Scientist: A proline at the start of one target helix meets both a helix and the tail loop of this 66-residue minibinder. The target is a bacterial DUF1330 domain-containing protein.

Target sequence: MAKMPTPEQITEFIGGPDGPVVMCNILKLKRNADGVVDPETFQEMMVYANGMREYVQRNGAEFVFGGLIDSQLVGDGAQDFQIMSMMRYPSREVFLKLAGDPEIAATIGKNRDIALESQWLLAMTEFGAGTAQ

Starting binder: SDEEEKEKGLISFLKDAKFFKETIESFKKKFPGNKKRLKVVQDQLQEAIEIHKKNPKFDFTNSLFL

In silico complex, binder last:
């Protein structure tokens, strides 16, 4: 699993639908030698998540939902993930500009790098959004 | 040292720039008529170039995530 997109993944993303996009983060945090996510690791992730949330909200994004994953009731492959969050951006262009901002990455990016083992990052078009067109 | 910081900055810049150049080429191949979306990625590369010019020590590590 990866912490960074590939050129092909970015290409698919930026070629996607116009209009609002909901970005779903599903985060797998680093574990210690005993297989446990340390409180310090969780703290580092929260510094990043809170800082990034404030930044994107100032720039047009809307917080949709965030929560701790406590179990996987159906399927497999997600049992080791801890956090899910969703933010709505006005467009894919806005998301890329905010997500690719080197200066914000330089301030809180190390907190993410310390805490994050891997993630899924999914782009979603809300049901009903733009479907009439 | 100053020289070591500049070297690290350059290496990180080159990796960042290479990623966006590869993305630009990938996008042109798959979506050749979409000039609006292509410009978004081109602007990110241009921004990285400007940041590196103004501050050769700037560390682009982690600038490609979210």
């Amino acid at each position: 699993m990866a912490k960074m997109p590939t050129p092909e993944q970015i290409t698919e993303f930026i070629g996607g639908p116009d209009g609002p996009v909901v970005m779903c983060n599903i985060l797998k945090l680093k574990r210690n030698a005993d297989g446990v996510v340390d409180p310090e690791t969780f703290q580092e992730m929260m510094v990043y998540a809170n800082g990034m949330r404030e930044y994107v909200q100032r720039n047009g994004a809307e917080f949709v939902f965030g929560g701790l994953i406590d179990s996987q009731l159906v399927g497999d492959g997600a049992q080791d993930f801890q956090i899910m969050s969703m933010m709505r951006y006005p467009s894919r262009e806005v998301f890329l500009k905010l997500a690719g901002d080197p200066e914000i990455a330089a301030t809180i990016g190390k907190n993410r790098d310390i805490a994050l083992e891997s993630q899924w990052l999914l782009a979603m078009t809300e049901f009903g959004a733009g479907t009439a067109q | 040292s100053d020289e070591e910081e500049k070297e690290k900055g350059l290496i990180s810049f080159l990796k960042d720039a290479k990623f966006f150049k590869e993305t630009i080429e990938s996008f042109k191949k798959k979506f050749p008529g979409n000039k609006k979306r292509l410009k978004v990625v081109q602007d990110q590369l241009q921004e990285a170039i400007e940041i590196h010019k103004k501050n050769p020590k700037f560390d682009f590590t982690n600038s490609l995530f979210l």

Colleague: That is target P102. The binder's first helix lies along target P7, I10 and T11, and its second reaches from target I14 to P102. All structures and effects here are computed predictions, assessed at the binding interface, rather than measurements. Each variant is compared with the baseline, the best design so far.

Scientist: What does K36A do in the binder's second helix?

Colleague: The modelled interface is essentially unchanged, so K36 stays. The lysine only grazes target E93 and alanine makes no lasting contact, so there seems little to lose.

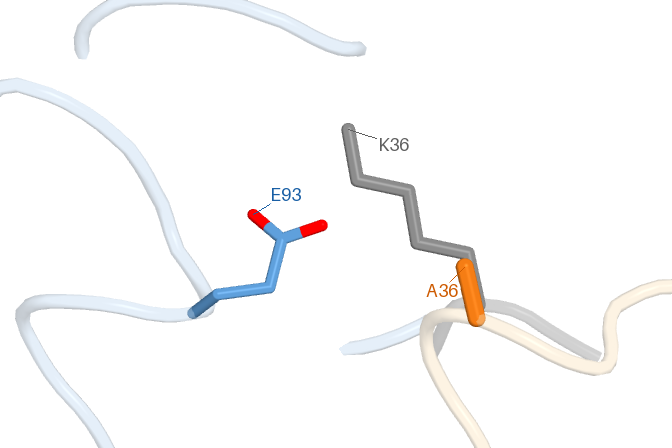
Binder K36A near target E93, with the old side chain gray, the new one orange and target residues blue. In every panel, a dashed line is a polar contact in that particular model; the text follows the consensus of the predictions, so the two can differ.

Scientist: And F65A, in the tail loop?

Colleague: It outperforms the start by a wide margin in silico and becomes the baseline. Phenylalanine lies against target M4, A105, G109 and R112, while alanine keeps only R112. However, binder V41 now reaches target I14, and binder N62 reaches target A105. Removing the bulky ring may let the binder settle more comfortably.

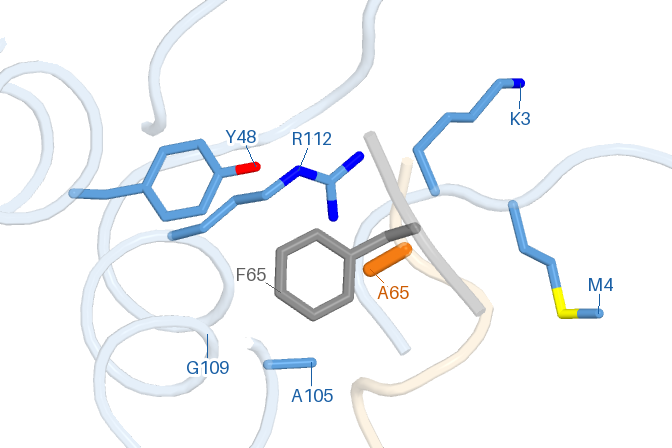
Binder F65A with target M4, A105, G109 and R112.

Scientist: What about K36F?

Colleague: The modelled interface deteriorates, and lysine is kept. The ring finds no stable partner to replace the glancing contact with target E93. Since alanine is tolerated here, lost charge alone is an unlikely cause, and the contacts leave the result unexplained.

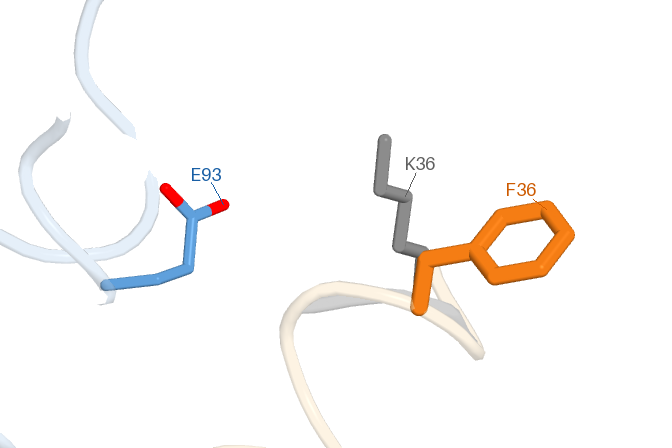
Binder K36F beside target E93.

Scientist: How does L64I fare in the tail?

Colleague: It underperforms badly in silico. Both isomers touch target M4, but binder V41 loses target I14, and binder Q44 loses its packing against target L96. Branching closer to the backbone may shift the tail and, with it, the second helix.

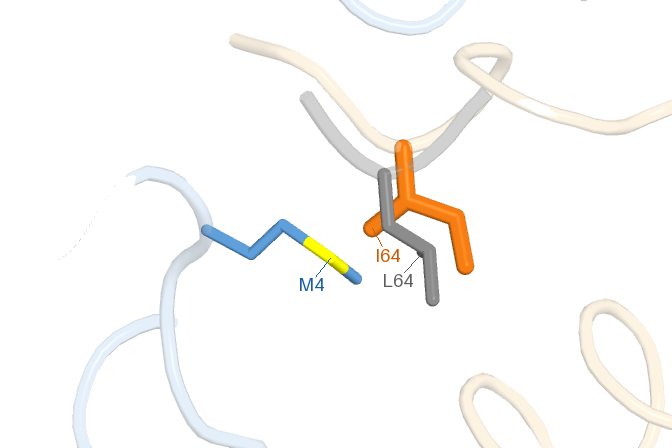
Binder L64I beside target M4.

Scientist: And R37K, in the second helix?

Colleague: The modelled interface deteriorates sharply, so R37 remains. Arginine hydrogen-bonds to the backbone of target I14 and G16 and forms salt bridges with target D18 and E93. Its broad guanidinium group may matter in this baseline, but the lysine variant has no reliably predicted placement, so its contacts cannot be compared.

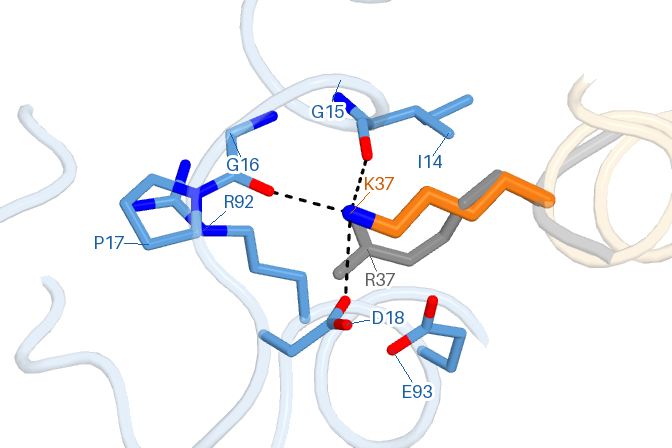
Binder R37K with target I14, G16, D18 and E93.

Scientist: What happens with L64F?

Colleague: This variant also falls far below the baseline in silico. The ring extends beyond target M4 to P5, I10, L96 and G100, and the tail gains hydrogen bonds to target A99 and Y48. Yet binder V41 again loses target I14. Leucine's shape may suit the overall fit better, despite its fewer contacts.

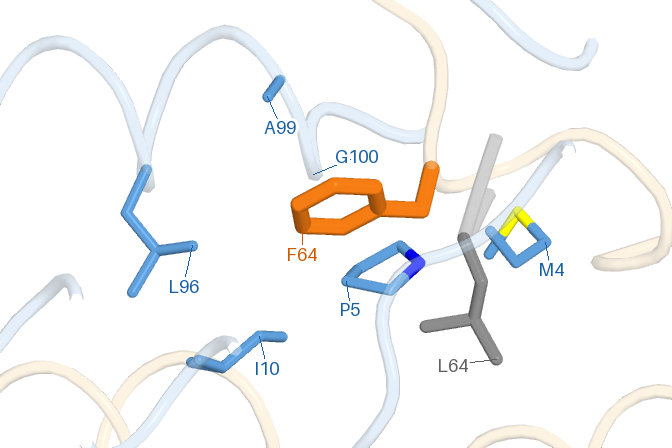
Binder L64F among target M4, P5, I10, L96 and G100.

Scientist: And next door, S63Y?

Colleague: It underperforms heavily in silico and is dropped. Serine touches target P102, and tyrosine adds G100 and D101. Other contacts appear too, but binder T23, F27 and Q44 lose interactions with target P7, T11 and L96, respectively. Accommodating the ring may disturb both helices.

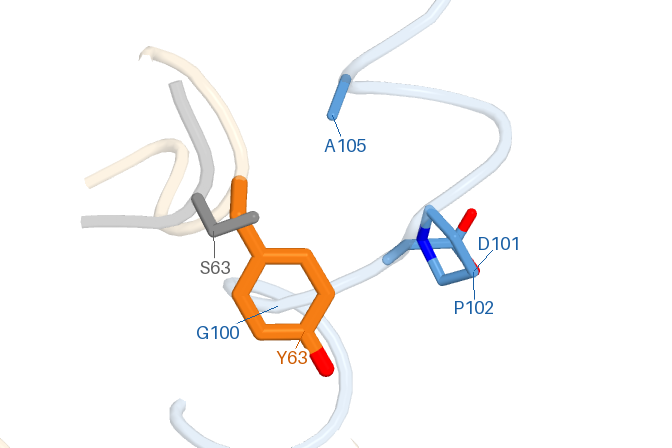
Binder S63Y with target G100, D101 and P102.

Scientist: What about S26I in the first helix, with E47L and A48R in the second?

Colleague: The modelled interface improves, and all three enter the baseline. Binder I26 trades serine's hydrogen bond to target T11 for packing against P7, E8 and T11. Binder L47 still meets target P102 but removes a negative charge near target D101. Binder R48, where alanine had no regular partner, touches target P102 and hydrogen-bonds to the backbone of G100. Each is plausibly useful, but their contributions cannot be separated.

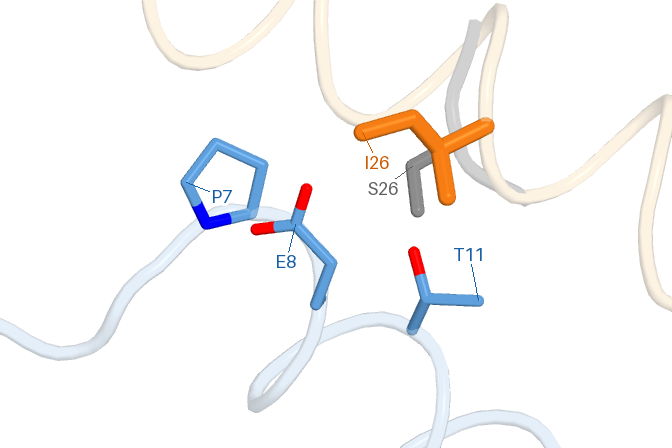
Binder S26I with target P7, E8 and T11.

Scientist: How does V41L do in the second helix?

Colleague: It comes out about level in silico, so valine stays. Either side chain rests against target I14. Elsewhere, binder F19 gains target M4 while binder I26 loses target P7, apparently an even trade.

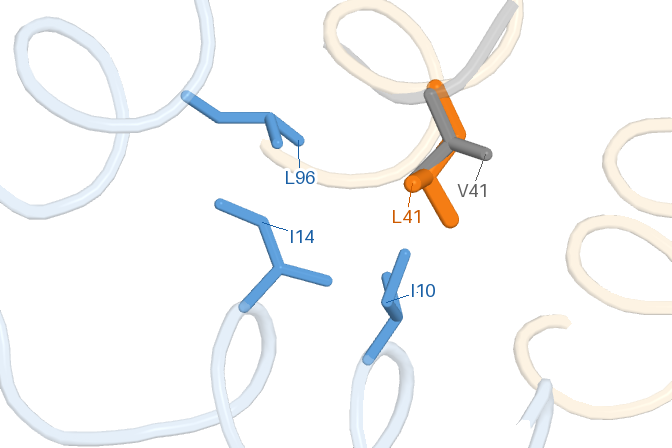
Binder V41L near target I10, I14 and L96.

Scientist: And K30S, in the first helix?

Colleague: The modelled interface holds steady, and the baseline keeps K30. Serine gives up the salt bridge to target E12 and most of the contact with T11. That charge pair seems to contribute little, as is common where water competes for the charges.

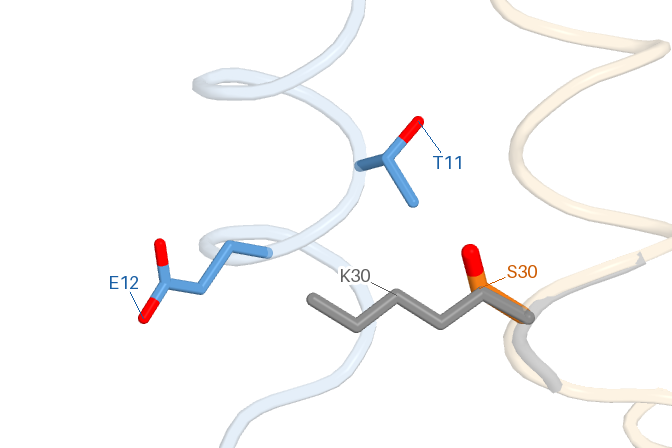
Binder K30S with target T11 and E12.

Scientist: What does F20W do in the same helix?

Colleague: It outperforms the baseline in silico and is carried forward. Phenylalanine has no persistent target contact, whereas tryptophan reaches target I10 and L96. The larger indole probably spans a gap to this hydrophobic patch.

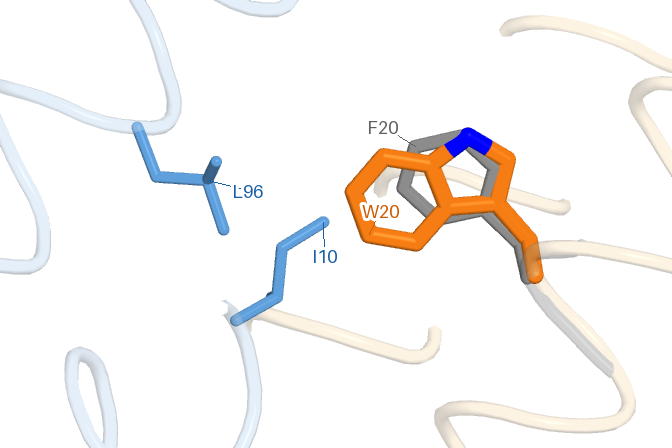
Binder F20W with target I10 and L96.

Scientist: Suppose R37K comes together with S63D and L66F in the tail?

Colleague: There is little net change in silico, and none is adopted. Binder K37 keeps target D18 and the backbone bonds to I14 and G16, but loses P17 and E93. Binder D63 replaces serine's faint contacts with a salt bridge to target K3, though it sits near the like-charged target D113. Binder F66 adds target L96 and A99 to leucine's packing. Lysine at 37 is therefore tolerable in this combination, perhaps because the tail substitutions compensate.

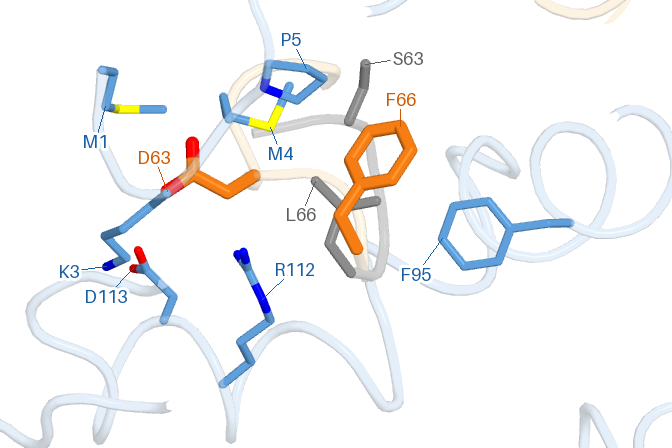
Binder L66F and S63D with target K3, M4, P5, F95, R112 and D113.

Scientist: And L66E alone?

Colleague: The modelled interface deteriorates, so leucine stays. Glutamate preserves the backbone hydrogen bond to target Y48 and the contact with L121, but loses target M4, P5 and F95. A carboxylate is probably a poor match for those nonpolar residues.

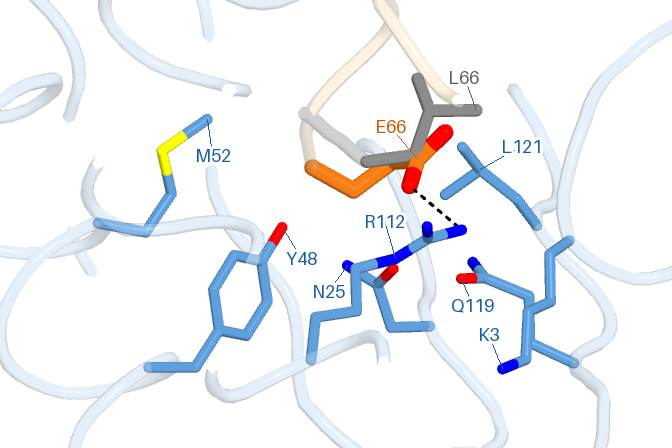
Binder L66E with target Y48, R112 and L121.

Scientist: What about Q44M, in the second helix?

Colleague: It roughly matches the baseline in silico and is not kept. Methionine cannot make glutamine's hydrogen bond to the backbone of target L96, but touches L96 and G100 and adds K97. Binder W20 also loses target L96. The added packing may offset these losses.

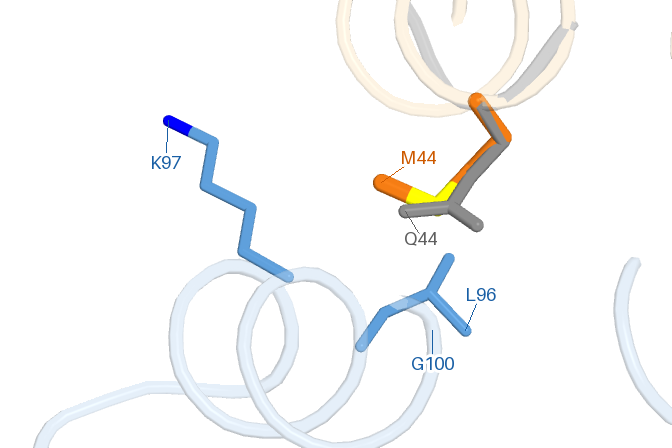
Binder Q44M with target L96, K97 and G100.

Scientist: How do W20Y, R48K and A65V fare together?

Colleague: The modelled interface deteriorates greatly. Binder Y20 loses tryptophan's hold on target I10 and L96, and binder K48 keeps target P102 but loses the backbone bond to G100. Binder V65 exchanges target M52 for Y48 and R112. Shorter reach at 20 and 48, or extra bulk at 65, could be responsible.

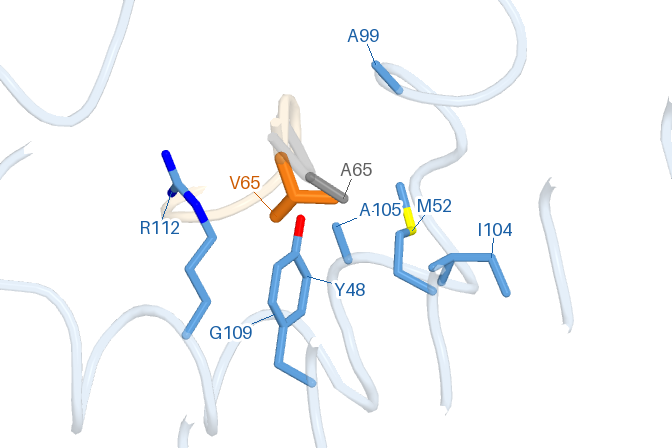
Binder A65V among target Y48, M52, A99, A105 and R112.

Scientist: And F27I in the first helix, with R48E and A65L?

Colleague: That variant underperforms by a large margin in silico. Binder I27 keeps target I14 but loses T11. Binder E48 only brushes target G100 and P102, without arginine's hydrogen bond, while binder L65 adds target Y48. Binder F19 and W20 also lose contacts along target T6, P7 and I10. No single substitution can be assigned the blame.

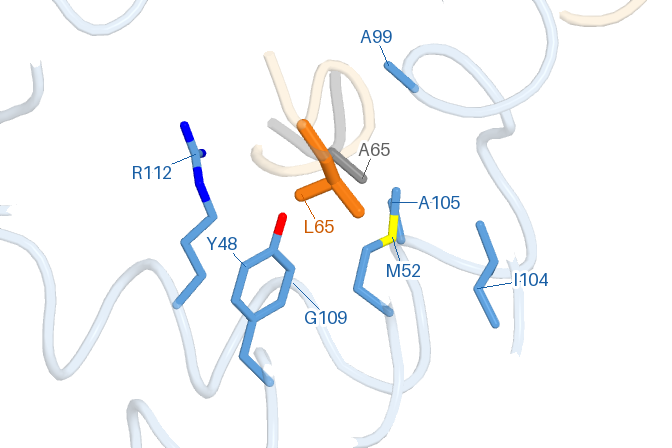
Binder A65L among target Y48, M52, A99 and A105.

Scientist: Which design ranks highest overall?

Colleague: The one carrying F20W, S26I, E47L, A48R and F65A. It far outperforms the start in silico, and its interface is predicted with confidence.

Its sequence is: SDEEEKEKGLISFLKDAKFWKETIEIFKKKFPGNKKRLKVVQDQLQLRIEIHKKNPKFDFTNSLAL

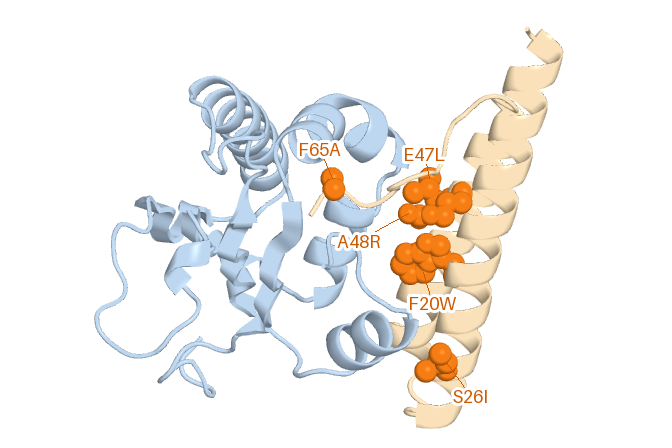
The whole final complex, with the target pale blue, the binder pale orange and side chains that differ from the start as orange spheres.

Scientist: So what does this target want from a binder?

Colleague: The predictions favor a largely nonpolar face on the first helix, with binder F19, T23, I26 and F27 covering the target from P5 to I14, and tryptophan at 20 reaching target I10 and L96. On the second helix they favor arginine at 37, for the target backbone and acidic residues nearby, although lysine passes in one combination. Around target G100 and P102 they favor binder L47 and R48, whose benefit is seen only together with I26.

In the tail, they favor leucine at 64, a small alanine at 65 and a hydrophobic residue at 66. Binder positions 30, 41 and 44 each tolerate an alternative. The predictions argue against phenylalanine at 36, 64 or 65, isoleucine at 64, tyrosine at 63 and glutamate at 66, and against extra tail contacts that come at the expense of the helices' fit.